# Designing a minibinder for a DUF2937 family protein

The target is a DUF2937 family protein from unclassified Hyphomicrobiales.

Target sequence: MFRRTLFLAIALSGAIAASQLPEFTQQYAQRLGGAVDELKRVVQRFDADSVAVGEDRKSALTRLARSSDELARRQSSAMLINIARLDALQAQQAEMATTGPFGRIQAFLSDPDPDVAEATWNAFQPGVPATGEGAATGGAGFLVGGGLMAGIGRLFRRRPGLVAAR

Starting binder sequence: SLAERQAEVLEQMLEVAERRARLMEELAEALGEGDRERAREALAGIAEEQHEFMRLFIENLRLTLKRIKEAEREGSQ

Predicted starting complex, target first:
Amino acid sequence: MFRRTLFLAIALSGAIAASQLPEFTQQYAQRLGGAVDELKRVVQRFDADSVAVGEDRKSALTRLARSSDELARRQSSAMLINIARLDALQAQQAEMATTGPFGRIQAFLSDPDPDVAEATWNAFQPGVPATGEGAATGGAGFLVGGGLMAGIGRLFRRRPGLVAAR
Amino acid sequence: SLAERQAEVLEQMLEVAERRARLMEELAEALGEGDRERAREALAGIAEEQHEFMRLFIENLRLTLKRIKEAEREGSQ
């Protein structure tokens, strides 16, 4: 019966997707932490180089931005992008660290970093047969959950049906 | 528009669900016949379709949030 199978497929797909969203978000948060650490190192190196030549960050960036050398100007722009991205990722990391699982999901959905999200997604794709245990566990959970919901539904229908059958 | 994009995503989610439903029926047939190879292939296909559904599910949630934010900005003007 394809219509019944389609209903079950939609319900299962939604239940599994919703149940997997906390795990996806946790993996995103872990990769976010790695991205923050790497960007910190990049920005810190720039700051150290700036101090070594007697500049603070702003003056060093301005100096590069005003250079007649296009490479220097492009490097200034790239560093500004890195600093802005670091600020955004740190704010998101802090938000995710201070909230529960649902708050982490909301933080992710509001403004995910494209590169971190893509990396997380690629690691979350269906893999080789070694990942079959995860699919089997999810399938088992659906069968148990579906059975409970069907049983509950039969109890509700039997109560109205008991009244009607009299 | 965001509404048009969301409608496309929802349509794609339905298509994925339909393919998954066919694979679930194929799995049931393979298990009934004791055909382990077809059952394994059906399970792998089900997992792939579920993975794609989750991608679309996330995109749908993001589009919903964007539409809410867009409506708030327009209401404030």

All structures and binding outcomes here are computed predictions, and none comes from an experiment.

## Binder helix 2 near the target's Trp121 and Leu109

What happens when the binder's His51 becomes methionine? H51M replaces a helix 2 residue that rests against the target's Trp121, Phe124, Gln125 and Pro126 and hydrogen bonds to the backbone of Phe124. The substitution is predicted to be tolerated, with no real gain, so the starting design stays. Met51 touches only Trp121. Its nonpolar contact may make up for the lost interactions, or those may contribute little.

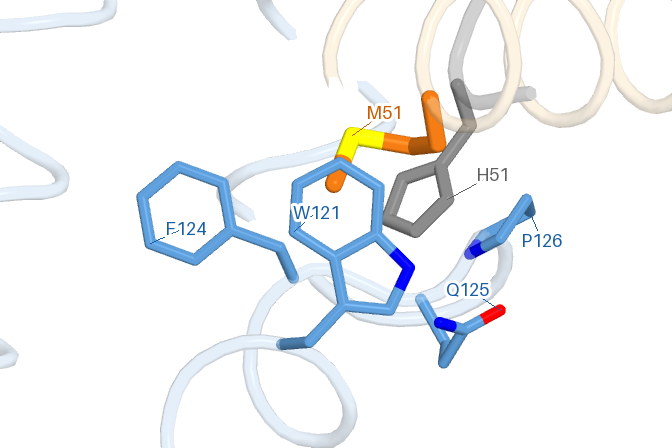
H51M beside target Trp121, Phe124, Gln125 and Pro126, with the old side chain in gray, the new one in orange and target residues in blue. Here and below, any dashes link polar atoms that lie close in one sampled model; some don't hold up in repeat predictions, and the text doesn't count them.

How does phenylalanine fare in place of the binder's Leu61? Further along helix 2, L61F changes a side chain that lies against the target's Leu109. Predicted affinity is much lower, and Leu61 is retained. The variant cannot be placed reliably on the target, so its contacts are unknown. Both residues are hydrophobic, which suggests a problem of shape: a broad, rigid ring may not fit where a branched leucine does.

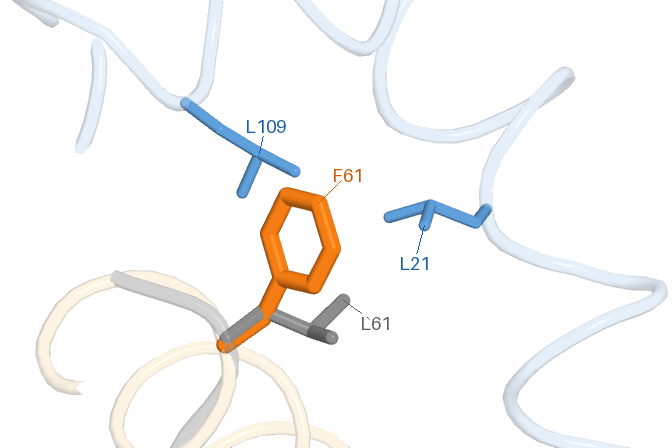
L61F overlaid on the earlier design's pose, with target Leu21 and Leu109.

What does tyrosine do at binder position 48? E48Y replaces a helix 2 glutamate that only grazes the target's Pro126. This is computed to be unfavorable and is dropped. No dependable binding arrangement emerges, and so faint an original contact does not explain the loss.

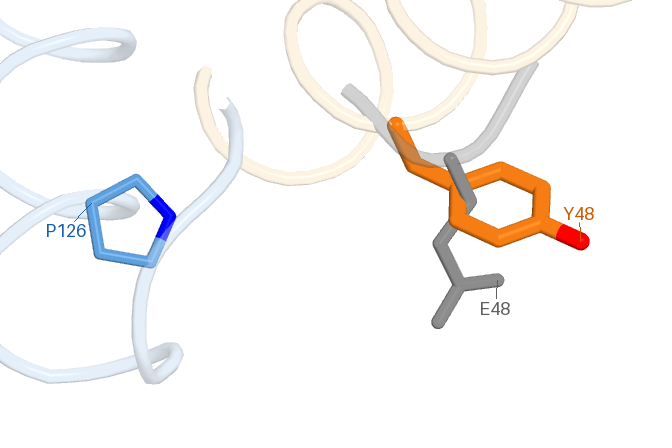
E48Y and target Pro126.

Does binder position 61 respond differently to a ring with a hydroxyl? L61Y again replaces the leucine that meets the target's Leu109. It is predicted to impair binding, though less severely than phenylalanine, and the starting design stands. The variant's placement is again uncertain. With both aromatic residues falling behind leucine, the likeliest reading is that this spot prefers a smaller, aliphatic side chain.

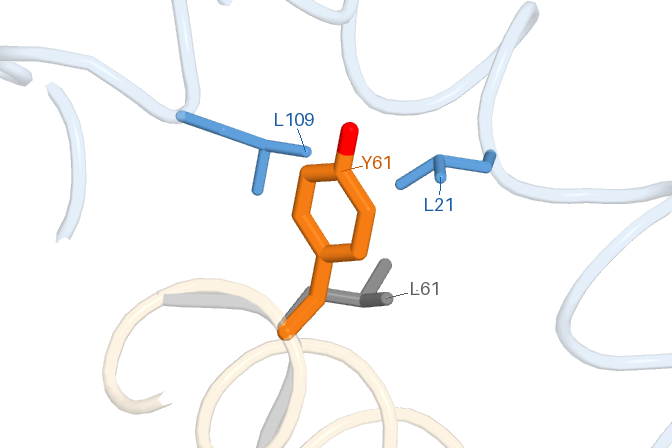
L61Y overlaid on the earlier design's pose, with target Leu21 and Leu109.

What follows from exchanging the binder's Met54 for phenylalanine? M54F sits in the middle of helix 2, where methionine is surrounded by the target's Ala17, Gln20, Leu21, Phe24, Trp121 and Phe124. The substitution is expected to enhance affinity, and this variant becomes the best design so far.

Phe54 keeps the same neighbors. Elsewhere, the binder's Phe53 gains contact with the target's Ala17, while the binder's His51 loses its hydrogen bond to the backbone of target Phe124. A ring probably fills this largely hydrophobic pocket more fully than a flexible methionine, and it can pack against the aromatic residues lining it.

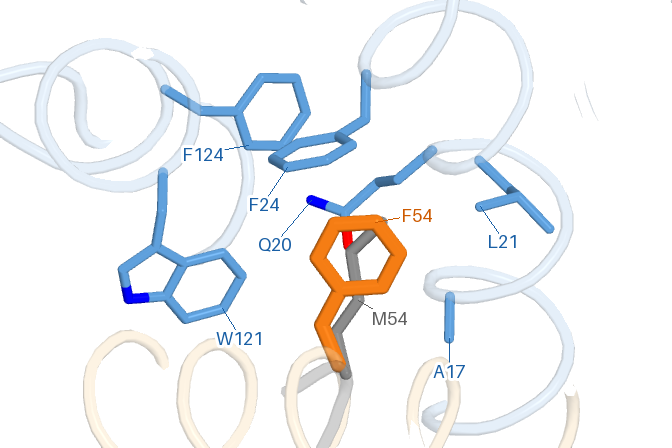
M54F among target Ala17, Gln20, Leu21, Phe24, Trp121 and Phe124.

## The target's Leu6 and the body of binder helix 2

How does a hydrophobic residue compare with the binder's Glu18? E18I, in helix 1, replaces a glutamate that leans on the target's Leu6. Predicted affinity is essentially unchanged, and the substitution is not adopted. Ile18 also touches Leu6, while a distant hydrogen bond from the binder's Lys69 to the target's Ser110 disappears. The nonpolar stem of glutamate may already supply what this contact needs.

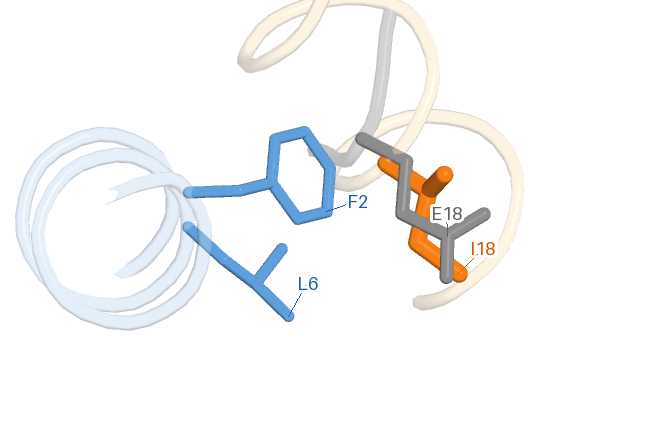
E18I near target Phe2 and Leu6.

What is the effect of adding a hydroxyl to the binder's Phe54? F54Y alters the ring held among the target's Ala17, Gln20, Leu21, Phe24, Trp121 and Phe124. It is predicted to be severely damaging, so phenylalanine stays. The modelled complex is too uncertain to show new contacts. The hydroxyl may overfill the pocket or be buried without a hydrogen bonding partner, problems that neither methionine nor phenylalanine would face.

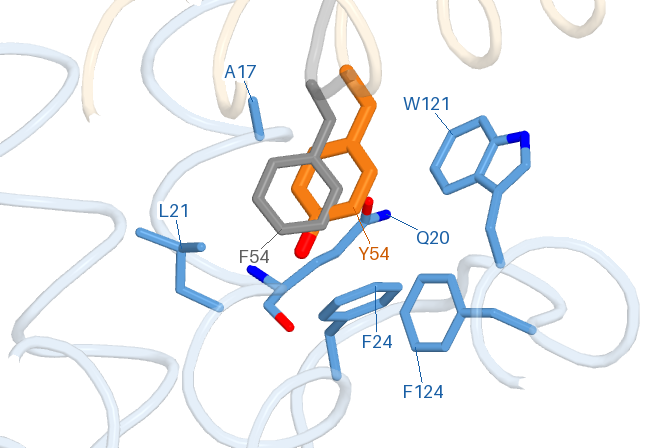
F54Y among target Ala17, Gln20, Leu21, Phe24, Trp121 and Phe124.

What happens when the binder's Phe57 is trimmed to alanine? F57A removes a helix 2 ring that covers the target's Ala17 and Ala18. This is expected to reduce affinity sharply and is set aside. No reliable pose is found. Because the target's alanines are so short, the binder probably has to supply the bulk here, and another methyl group would leave a gap.

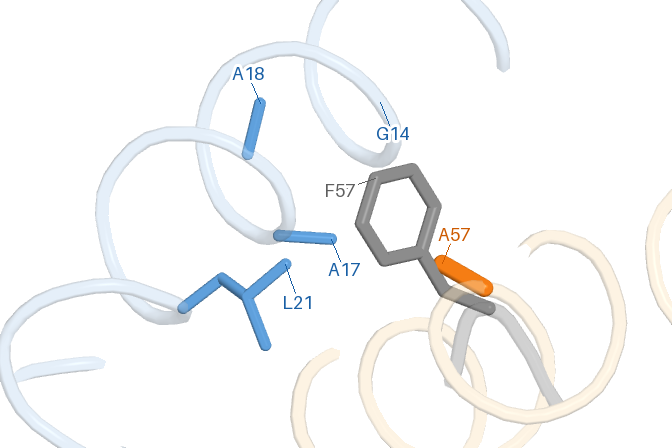
F57A overlaid on the earlier design's pose, with target Gly14, Ala17, Ala18 and Leu21.

How does tyrosine compare with the binder's Phe53? F53Y adds a hydroxyl to a helix 2 ring lying over the target's Ser13, Gly14 and Ala17. The computed effect on binding is neutral, and Phe53 remains. Tyr53 keeps contact only with Ser13. Unlike position 54, this site seems able to accommodate the hydroxyl, perhaps because the ring can shift on a flatter surface.

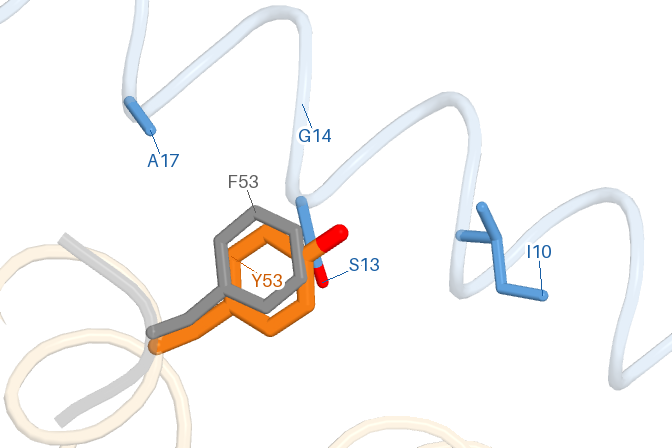
F53Y near target Ile10, Ser13, Gly14 and Ala17.

What does a ring do at binder position 43? L43F changes a helix 2 leucine that has no consistent contact with the target. It is predicted to be tolerated but brings no benefit, and is left behind. Phe43 makes no lasting contact either, although the bond between binder Lys69 and target Ser110 is lost. Extra hydrophobic surface presumably offers little when it has nothing to settle against.

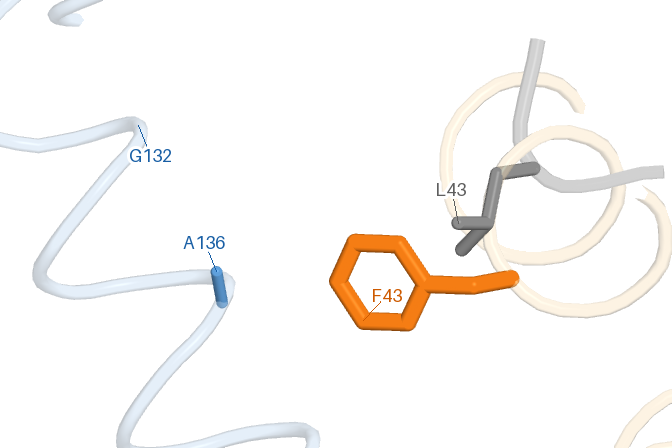
L43F with target Gly132 and Ala136.

How does proline behave in place of the binder's Ile58? I58P falls within helix 2, where isoleucine touches the target's Phe24 in the best design so far. The substitution is computed to be highly unfavorable, and Ile58 is kept. The variant has no trustworthy position on the target. Proline lacks the backbone hydrogen that a helix needs, so it may distort the segment carrying the binder's Phe54 and Phe57. This trial cannot separate that effect from the loss of isoleucine's own contact.

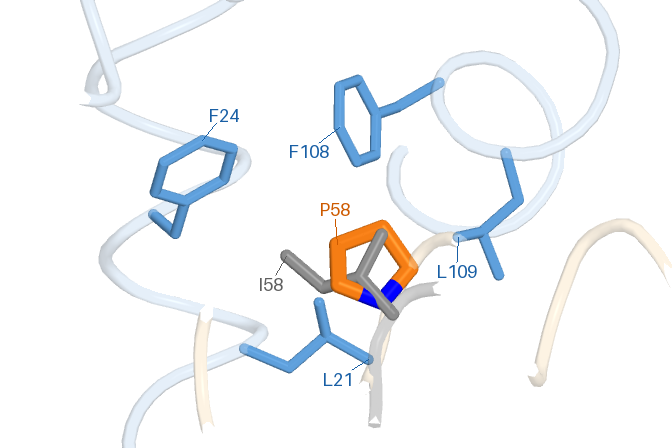
I58P overlaid on the earlier design's pose, with target Leu21, Phe24, Phe108 and Leu109.

What results from leucine at binder position 53? F53L puts a branched aliphatic group in place of the ring over the target's Ser13, Gly14 and Ala17. Predicted affinity falls steeply, so Phe53 stays. The pose is too doubtful for contacts to be assigned. Since tyrosine is tolerated here and leucine is not, hydrophobicity alone seems insufficient. A flat aromatic face may be the better match for this stretch of small target residues.

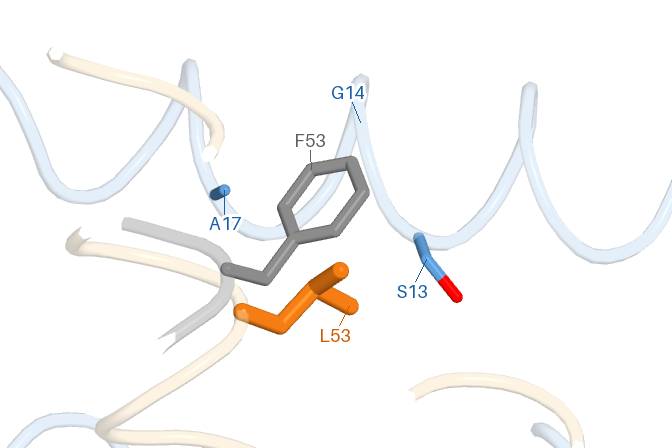
F53L near target Ser13, Gly14 and Ala17.

## Binder helix 2 beside the target's loops

What changes when the binder's Arg62 becomes valine? R62V shortens a side chain that touches the target's Leu109 and Pro112 and hydrogen bonds to the backbone of Leu109. Predicted affinity stays about level, and Arg62 is retained. Val62 preserves both packing contacts but not the hydrogen bond. Meanwhile, binder Lys69 gains a bond to the backbone of target Ser110, and binder Phe53 loses touch with target Ala17. The arginine's bond therefore appears dispensable, or its loss is offset.

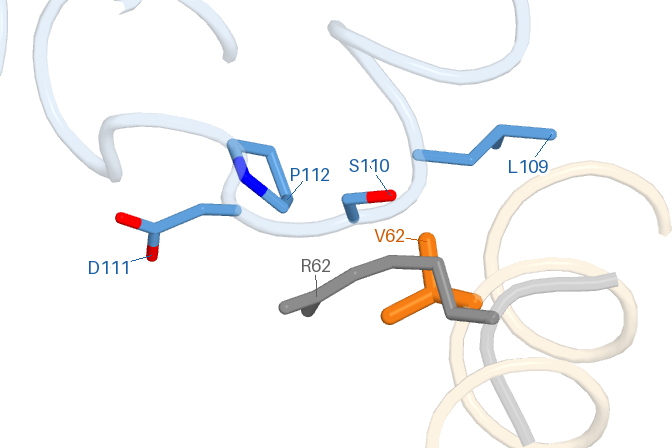
R62V beside target Leu109, Ser110, Asp111 and Pro112.

How does arginine fare at binder position 51? H51R replaces a histidine that, with Phe54 in place, touches only the target's Trp121. It is predicted to improve binding, and the design carrying both M54F and H51R becomes the best so far.

Arg51 lies against Trp121 and restores the hydrogen bond to the backbone of target Phe124. Its long chain can plausibly pack on tryptophan while its polar tip reaches the backbone. Methionine, which made no difference in the starting design, offers only the packing.

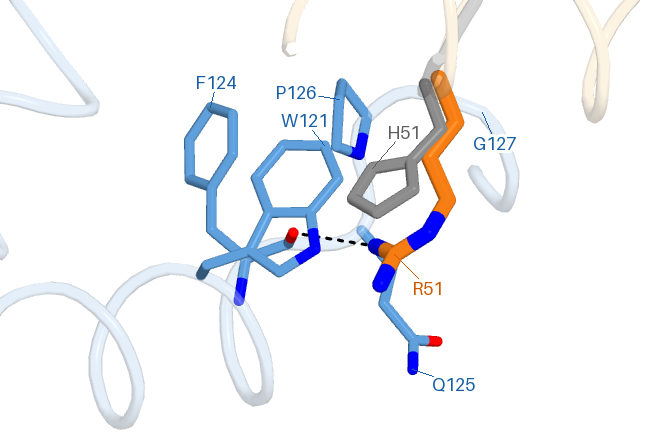
H51R beside target Trp121, Phe124, Gln125, Pro126 and Gly127.

## Binder helix 1 and the far end of helix 2

What happens when the binder's Ala17 grows into leucine? A17L enlarges a helix 1 residue that sits against the target's Ile10. This is predicted to be damaging and is not carried forward.

Leu17 still meets Ile10, but the binder shifts, bringing its Leu14 onto Ile10 as well. Binder Glu18 parts from target Leu6, binder Ala21 parts from target Phe2, and binder Gln50 loses its hydrogen bond to the backbone of target Ser13. The larger side chain probably acts as a wedge where alanine allows a close approach.

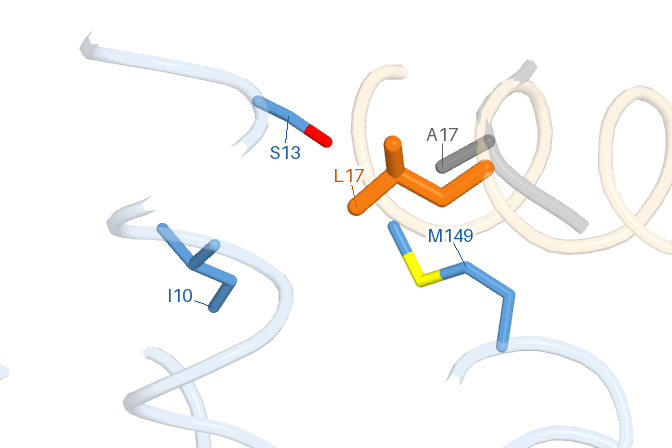
A17L with target Ile10, Ser13 and Met149, showing the old binder overlaid on the new pose.

How does methionine compare with the binder's Leu65? L65M, toward the end of helix 2, replaces a leucine touching the target's Leu109 and Ser110. The substitution is predicted to be tolerated without an advantage, so Leu65 stays. Met65 meets the same residues, suggesting that either medium-sized nonpolar side chain can cover this patch.

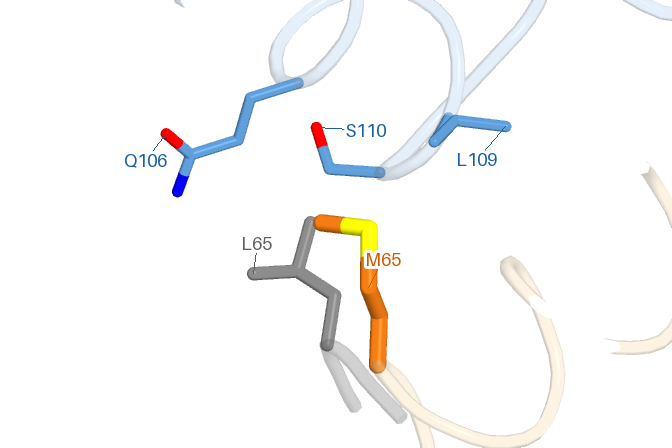
L65M near target Gln106, Leu109 and Ser110.

What is the effect of isoleucine at binder position 20? R20I replaces a helix 1 arginine that hydrogen bonds to the target's Ser13. It is predicted to be strongly advantageous, and it joins M54F and H51R in the best design so far.

Ile20 gives up the hydrogen bond and nestles against the target's Ala9. This target helix is mostly nonpolar, so a compact hydrophobic group likely suits it better than a long, charged one. Stripping water from arginine may cost more than its bond to serine returns.

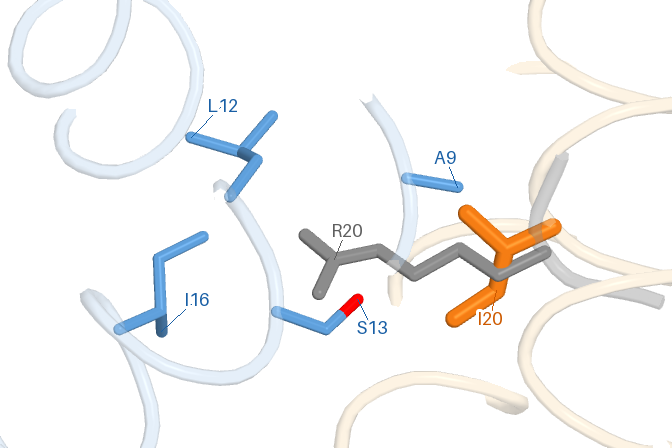
R20I near target Ala9, Leu12, Ser13 and Ile16.

What does arginine do in place of the binder's Ala21? A21R lengthens a helix 1 residue that contacts the target's Phe2, Thr5 and Leu6. Computed affinity hardly moves, and Ala21 is kept. Arg21 touches Thr5 and Leu6 but not Phe2. The binder's Glu18, Ile20 and Arg22 lose their contacts with target Leu6, Ala9 and Phe2, respectively, while binder Leu14 reaches target Ile10. The flexible arginine may find room through local rearrangement, though the contacts do not explain why those losses cost so little.

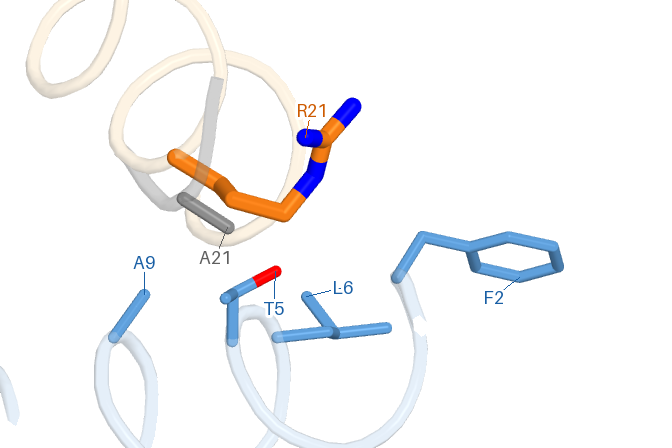
A21R near target Phe2, Thr5, Leu6 and Ala9.

## The interface as a whole

The best design overall carries R20I, H51R and M54F. Its predicted affinity is far higher than that of the starting design, and its interface is modelled with confidence.

Final binder sequence: SLAERQAEVLEQMLEVAERIARLMEELAEALGEGDRERAREALAGIAEEQREFFRLFIENLRLTLKRIKEAEREGSQ

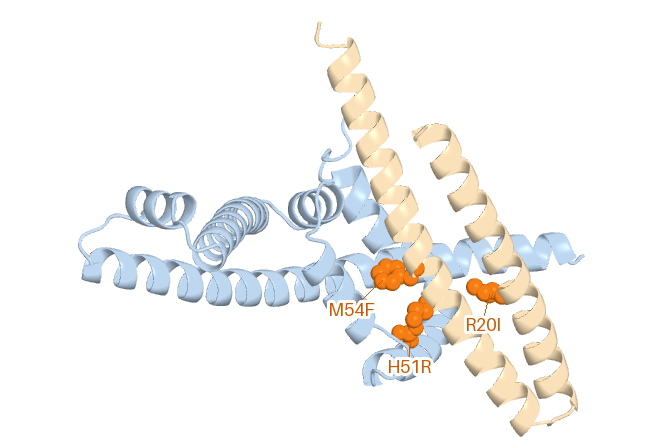
The whole final complex, with the target in pale blue, the binder in pale orange and the side chains that differ from the start as orange spheres.

The predictions favor a closely fitted, mostly hydrophobic interface built on two binder helices. On helix 2, position 54 does best with phenylalanine in the pocket bounded by the target's Leu21, Phe24, Trp121 and Phe124. Position 53 calls for an aromatic ring and position 57 for bulk over the small residues from target Ser13 to Ala18. Ile58 and Leu61 continue the nonpolar face toward target Leu109. At position 51, arginine is favored, combining contact with target Trp121 and a bond to the backbone of Phe124. Binder Gln50 hydrogen bonds to target Ser13, although no trial tests it directly.

On helix 1, the predictions favor isoleucine at position 20 against the target's Ala9 and a small residue at position 17 against its Ile10. Binder positions 18, 21, 43, 62 and 65 accept the alternatives tried without a predicted gain.

The choices to avoid in the binder, by these predictions, are tyrosine at 48 or 54, aromatic rings at 61, leucine at 17 or 53, alanine at 57, proline within helix 2 at 58 and the original arginine at 20.